Q: The target is NADPH-dependent 7-cyano-7-deazaguanine reductase from Deltaproteobacteria.

Target sequence: MANDLPEKHGTKLIAEAKLEPIEFKYQDPPSLIYFTCPEGTSLCPRSGFPDFWTAHIWYVPQKYLVELKSLKIYINKFRNESHYHEELAHLILRDLVEVLRPHYLKIVMDYTRRGNIQTDVIVERFEPSYQGPRAPEWKVRYDFR

Starting minibinder: GVTLELIDEDGNILELEVDLDEVDLQKKRGFNLIYGVSDDDDFYYVRVQKLDDGDRYRVSVFDDKGDEVAEKEFDEDEEDEVFIDLDDLNQ

The two are predicted to dock like this:
Amino acid sequence: MANDLPEKHGTKLIAEAKLEPIEFKYQDPPSLIYFTCPEGTSLCPRSGFPDFWTAHIWYVPQKYLVELKSLKIYINKFRNESHYHEELAHLILRDLVEVLRPHYLKIVMDYTRRGNIQTDVIVERFEPSYQGPRAPEWKVRYDFR
Amino acid sequence: GVTLELIDEDGNILELEVDLDEVDLQKKRGFNLIYGVSDDDDFYYVRVQKLDDGDRYRVSVFDDKGDEVAEKEFDEDEEDEVFIDLDDLNQ
């Protein structure tokens, strides 16, 4: 059986679900899109233990919004994948850029604190000519309890 | 701030808290602000626009195909909660 088999390999096919675009017709004036993915999890490559995170995503679409159900499924597949913190942020950014080709995209991976260390991974990408507004400044939490 | 309560035809409610100061700021920068919201089964994009007429706002709700399914205007100084019927434009 080839890797591109249809629905017969249920769990595998679901785990390979792809980000899908939807066309957005209302782009004058431009829009800043914001949402969170609060139930993110992935595996630590060094320990094998789960990391937990919220992804904050801002983007300015050129033509497409991300279809949110496909995004939910895409995010959930990481629960079975090992990723370093910075690697995962860049992977998500690259996959969103490929599907949406936005004018601007920012992602903050807000990892649940382990021990006394809070990790925020911030990745941001502009098309070269972008001069529009940006996502709000991300402020690190000062309460580490 | 204002709470938007999106109500489907079965009476289920999806809540979204909106910081109207942020909406105002983005309008000054030339942007509408759009939120993605969901529960387990329902997915929406919600656009909040500051109108030029006073302290008024327009909410537009788009489904998972990008089609507008609801729209409502409200006045900031009259309401802390705004109820939006998701089947309003489908009728």

A: All structures and binding effects here are computed, not measured.

Q: I'm worried the binder swaps E22F/D64N/E68K might wreck binding. Should I be?

A: No, they should enhance it, and this predicted gain makes the mutant the current lead. Binder F22 lies against target L32 and P136, where glutamate only grazed P136. D64N replaces a likely repulsion from target E67 with hydrogen bonds to that residue and the target's L68 backbone. Binder K68 makes fuller contact with target Y26. Any of the three could contribute.

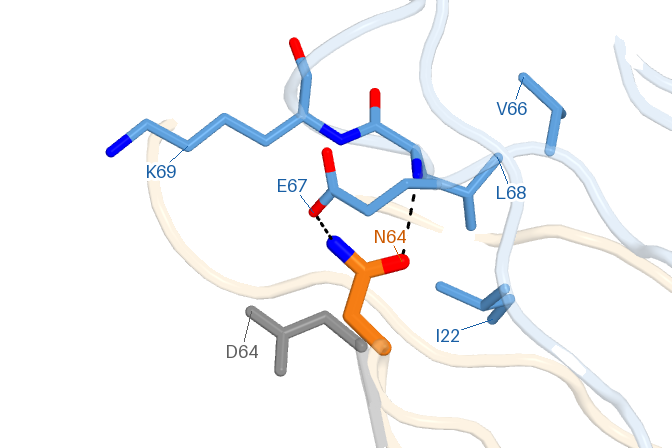
D64N near target E67 and L68, with the old side chain gray, the new one orange and target residues blue. The close-ups each come from a single predicted structure, whose polar contacts are dashed; the text counts only contacts that most of the models share.

Q: True or false: compared with the current lead, F43H changes binding very little.

A: True, as modelled, so the lead stays. The smaller ring loses target K72 but still meets target L68 and K69, which apparently suffices.

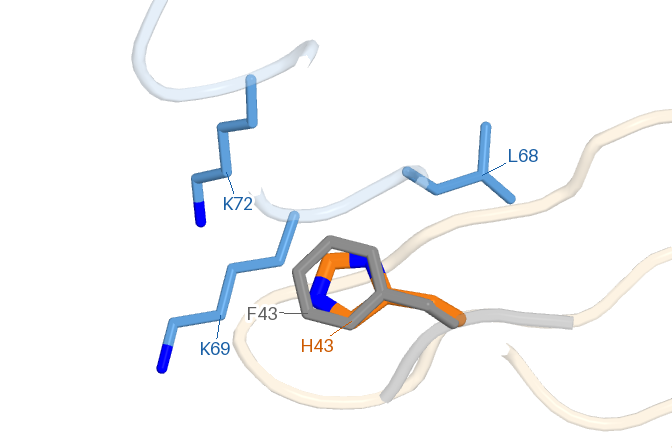
F43H beside target L68, K69 and K72.

Q: So if I introduce S60T/D67E, does binding go down?

A: No, it is predicted to go up, and both swaps carry forward. The contacts don't explain why: binder position 60 has no lasting contact with the target, and either acid at 67 forms a salt bridge with target K25.

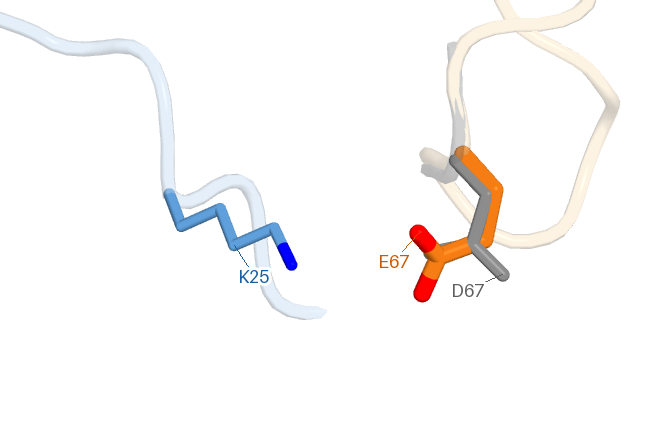
D67E beside target K25.

Q: Should I worry about Q26L?

A: No, predicted binding improves, and L26 joins the lead. Glutamine on this binder helix only brushed target L32 and P133, whereas leucine settles against both, probably a better match for their nonpolar side chains. Binder R29 also gains a hydrogen bond to the target's Q131 backbone, though binder N32 and L33 lose some packing.

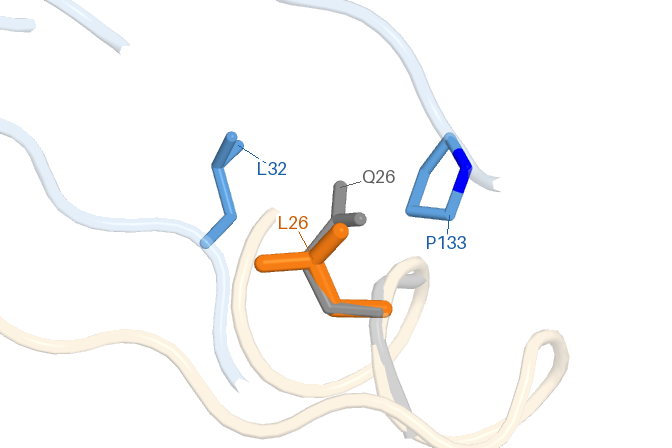
Q26L with target L32 and P133.

Q: True or false: F43L/K68R makes little difference.

A: True in the predictions, so neither is kept. Binder L43 holds onto target L68 and L68's neighbor K69 while losing K72, and arginine rests on target Y26 as lysine did.

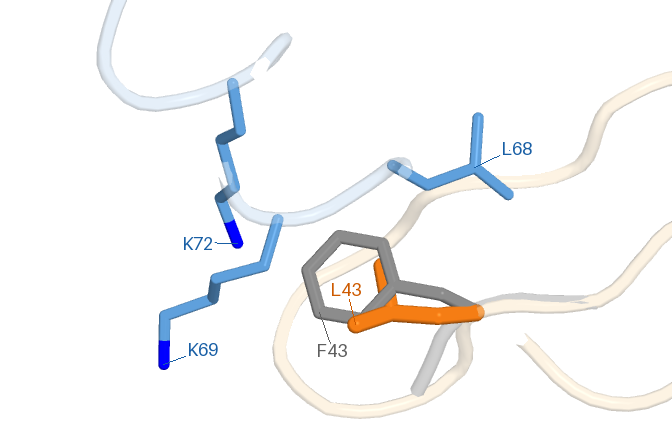
F43L near target L68, K69 and K72.

Q: If I introduce F22S/E67D, does binding drop?

A: No, it is expected to hold steady, and the lead stands. The binder gives up its ring's contacts with target L32 and P136 and its salt bridge to target K25, while binder Y45 gains a hydrogen bond to target Y59. The lost contacts may be dispensable, or offset by that gain.

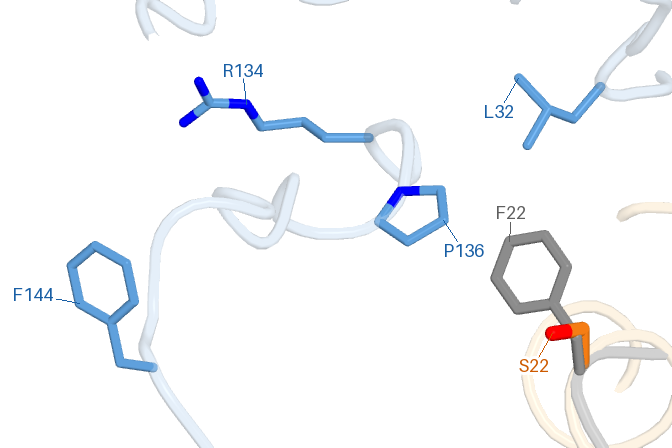
F22S with target L32, R134, P136 and F144.

Q: I'm worried F31Y/N64D might hurt. Should I be?

A: No, it seems to leave predicted binding alone, and the lead is unchanged. Tyrosine preserves the ring's contacts with target P30, S31, V60, G132 and P133. Aspartate loses asparagine's hydrogen bonds and puts a negative charge back beside target E67, at no evident net cost.

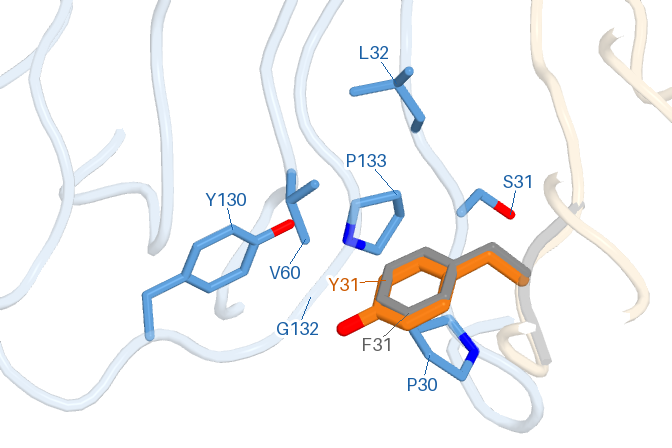
F31Y among target P30, S31, V60, G132 and P133.

Q: True or false: N32Y/D40G hardly changes binding.

A: True, as computed, so neither swap is adopted. Binder position 32 still hydrogen-bonds to target P30 and L32, and position 40 to target K72. These bonds use the binder's backbone, which probably explains the tolerance. Tyrosine's added contact with target P29 brings no clear benefit.

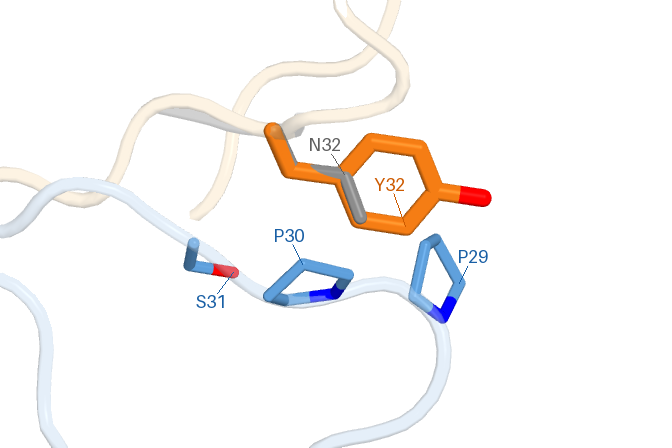
N32Y alongside target P29, P30 and S31.

Q: So with F31P/I34L, does binding go down?

A: Yes, predicted binding drops sharply, and the mutant is set aside. Of the ring's target partners, proline keeps only P133, and binder L26 and R29 lose their hold on the target loop around it. Binder L34 retains its backbone bonds but loses target S31. The missing ring is a plausible cause, but proline's rigid backbone or I34L could also matter.

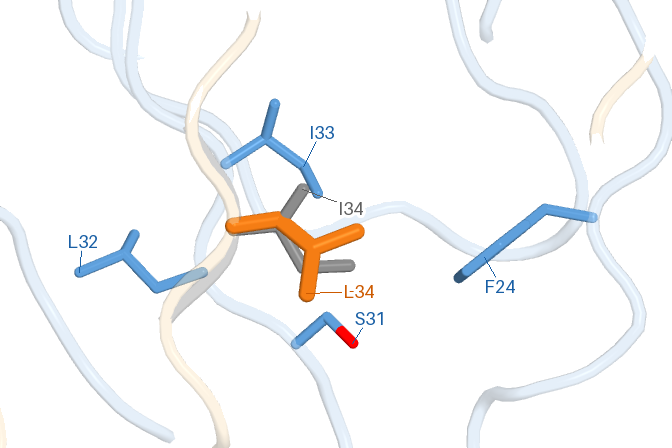
I34L near target F24, S31, L32 and I33.

Q: Is E67Y cause for worry?

A: No, modelled binding stays about level, and the lead keeps glutamate. Tyrosine gives up the salt bridge to target K25 and finds no stable partner, suggesting that the bridge adds little.

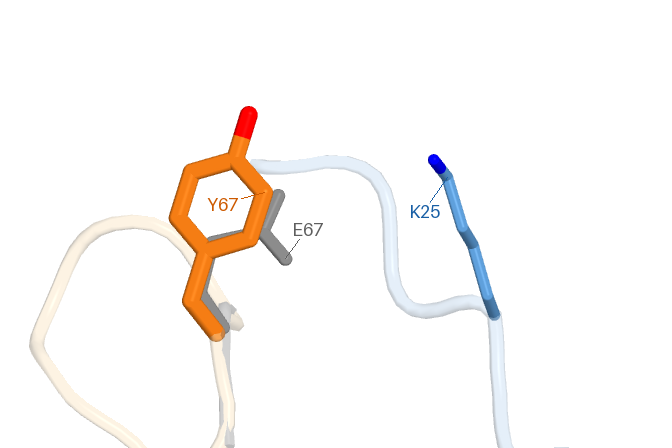
E67Y beside target K25.

Q: True or false: L26A/F31M/R47P changes binding very little.

A: False; predicted binding deteriorates badly, so the lead stays. Binder A26 no longer reaches target L32 or P133, and M31 picks up target L32 but loses S31, V60 and G132. Binder R47 only skimmed the target, but proline could distort the strand it sits in. The blame can't be assigned to one swap.

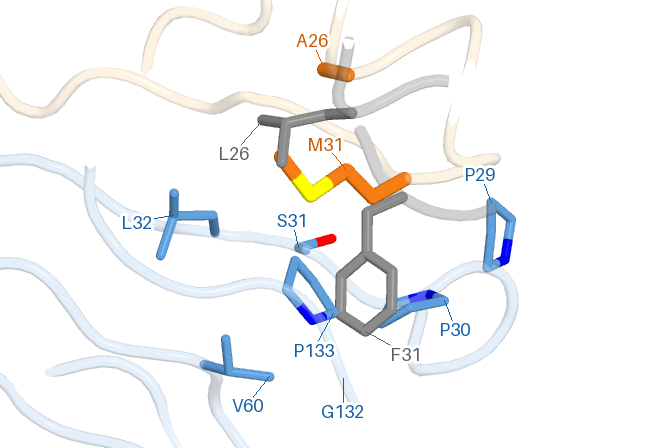
F31M and L26A with target P30, L32, V60 and P133.

Q: If I introduce Y35L/N64V, does binding fall?

A: No, it holds steady in the predictions, and neither is kept. Binder L35 still lies against target Y34, and V64 touches target E67 without asparagine's hydrogen bonds. Binder G36 loses its backbone bond to target Y34, while binder Y45 trades target I33 for I22, F35 and a bond to L68's backbone, perhaps compensating.

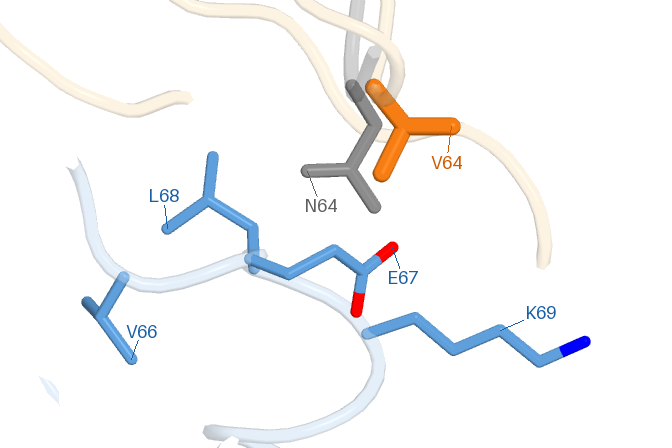
N64V near target V66, E67, L68 and K69.

Q: I'm worried L26Q/E67R might wreck binding. Should I be?

A: Yes, binding is predicted to worsen, so the lead stands. Glutamine loses target P133, and binder R29 loses its bond to target Q131. Arginine ends the salt bridge and may repel target K25. Since Q26L helped alone and E67Y was tolerated, losing leucine is the likelier cause.

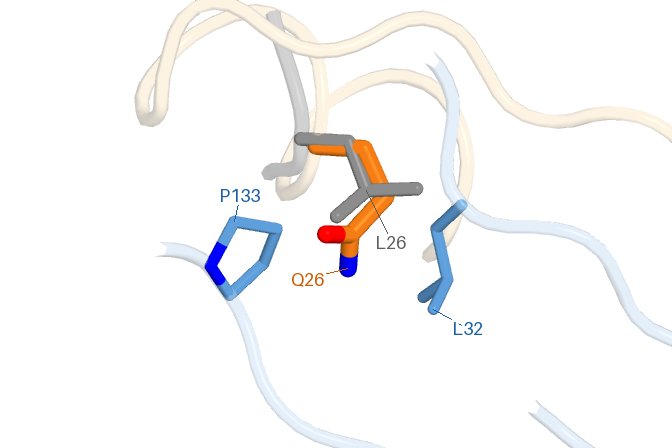
L26Q with target L32 and P133.

Q: True or false: R29H/F43Y/Y45F has little effect.

A: True, as modelled, and none carries forward. Binder H29 still touches target P133, Y43 keeps phenylalanine's partners, and F45 stays on target L65 and L68 while exchanging I33 for I22. Hydrogen bonds to the target backbone at Q131 and V66 disappear, so neither looks essential.

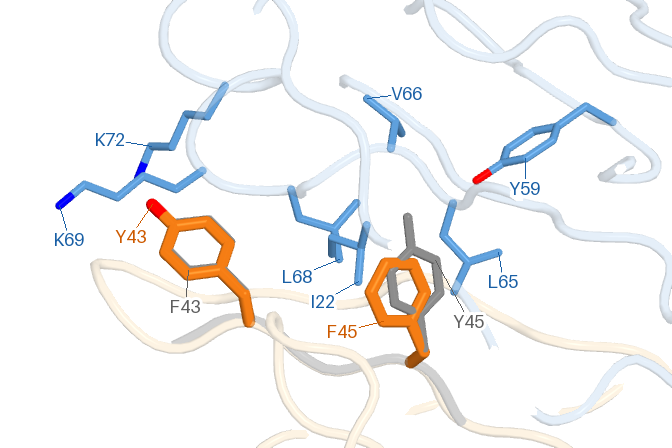
Y45F and F43Y among target I22, L65, L68, K69 and K72.

Q: So does F31Q/L33V make binding go down?

A: Yes, the predicted drop is large, and the lead stays. Glutamine touches target P30 and P133 but loses S31, V60 and G132, and binder R29 loses its bond to target Q131. Binder position 33 only grazes target L32 either way, which points toward the lost ring, although valine could affect the binder's own fold.

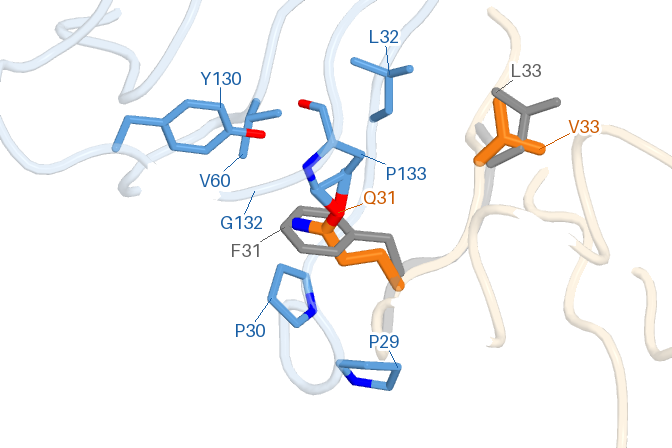
F31Q and L33V with target P30, L32, V60 and P133.

Q: Should I worry that F43D might damage binding?

A: No, computed binding is about the same, so the lead keeps F43. Aspartate still touches target L68 and forms salt bridges with target K69 and K72, while binder D39's backbone gains a bond to that K72. These may make up for the ring's packing.

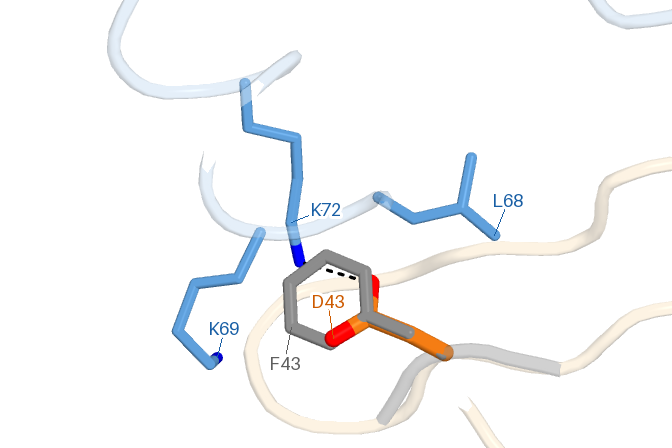
F43D beside target L68, K69 and K72.

Q: True or false: N64D alone changes binding very little.

A: True, by prediction, and the lead keeps N64. Aspartate loses the hydrogen bonds to target E67 and L68 and brings like charges together, so the contacts don't explain the tolerance. It suggests that D64N alone doesn't account for the first mutant's gain.

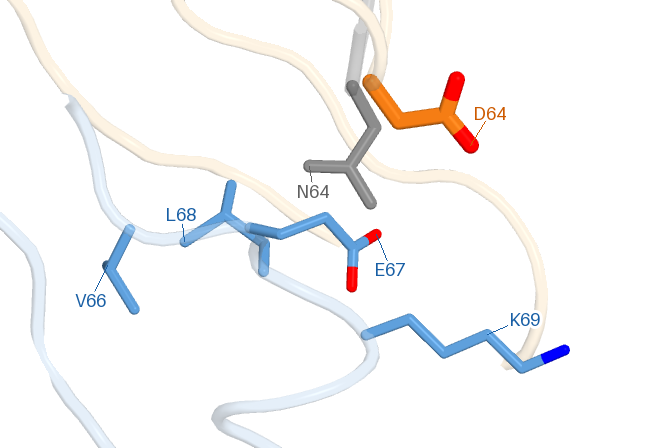
N64D near target V66, E67, L68 and K69.

Q: Which design comes out best overall?

A: The one carrying E22F/Q26L/S60T/D64N/D67E/E68K. It is predicted to bind far better than the start, with a confidently modelled interface.

Final sequence: GVTLELIDEDGNILELEVDLDFVDLLKKRGFNLIYGVSDDDDFYYVRVQKLDDGDRYRVTVFDNKGEKVAEKEFDEDEEDEVFIDLDDLNQ

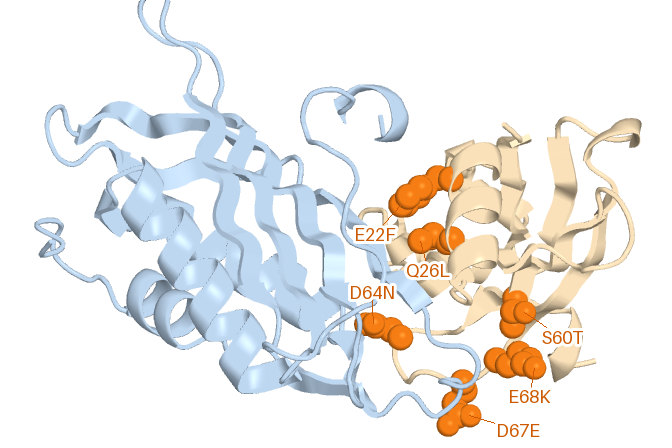
The final complex, with the target pale blue, the binder pale orange and side chains that differ from the start as orange spheres.

Q: What does this target want from a binder?

A: The predictions favor a binder strand whose residues 32, 34 and 36 pair backbone to backbone with target P30, L32 and Y34, flanked by nonpolar packing. The clearest side-chain preference is leucine at binder position 26, against target L32 and P133. An aromatic ring at binder position 31, phenylalanine or tyrosine, also appears important: every mutant lacking it fares far worse, though each carries other swaps. Binder I34 and F62 cover target F24, and a ring at binder position 45 covers target L65 and L68, but their individual worth is untested.

Binder positions 22, 43, 64 and 67 look more forgiving, and individual salt bridges and side-chain hydrogen bonds seem to matter little. The predictions argue against small or polar residues at binder position 26, losing the ring at 31 and, more tentatively, proline within a binder strand.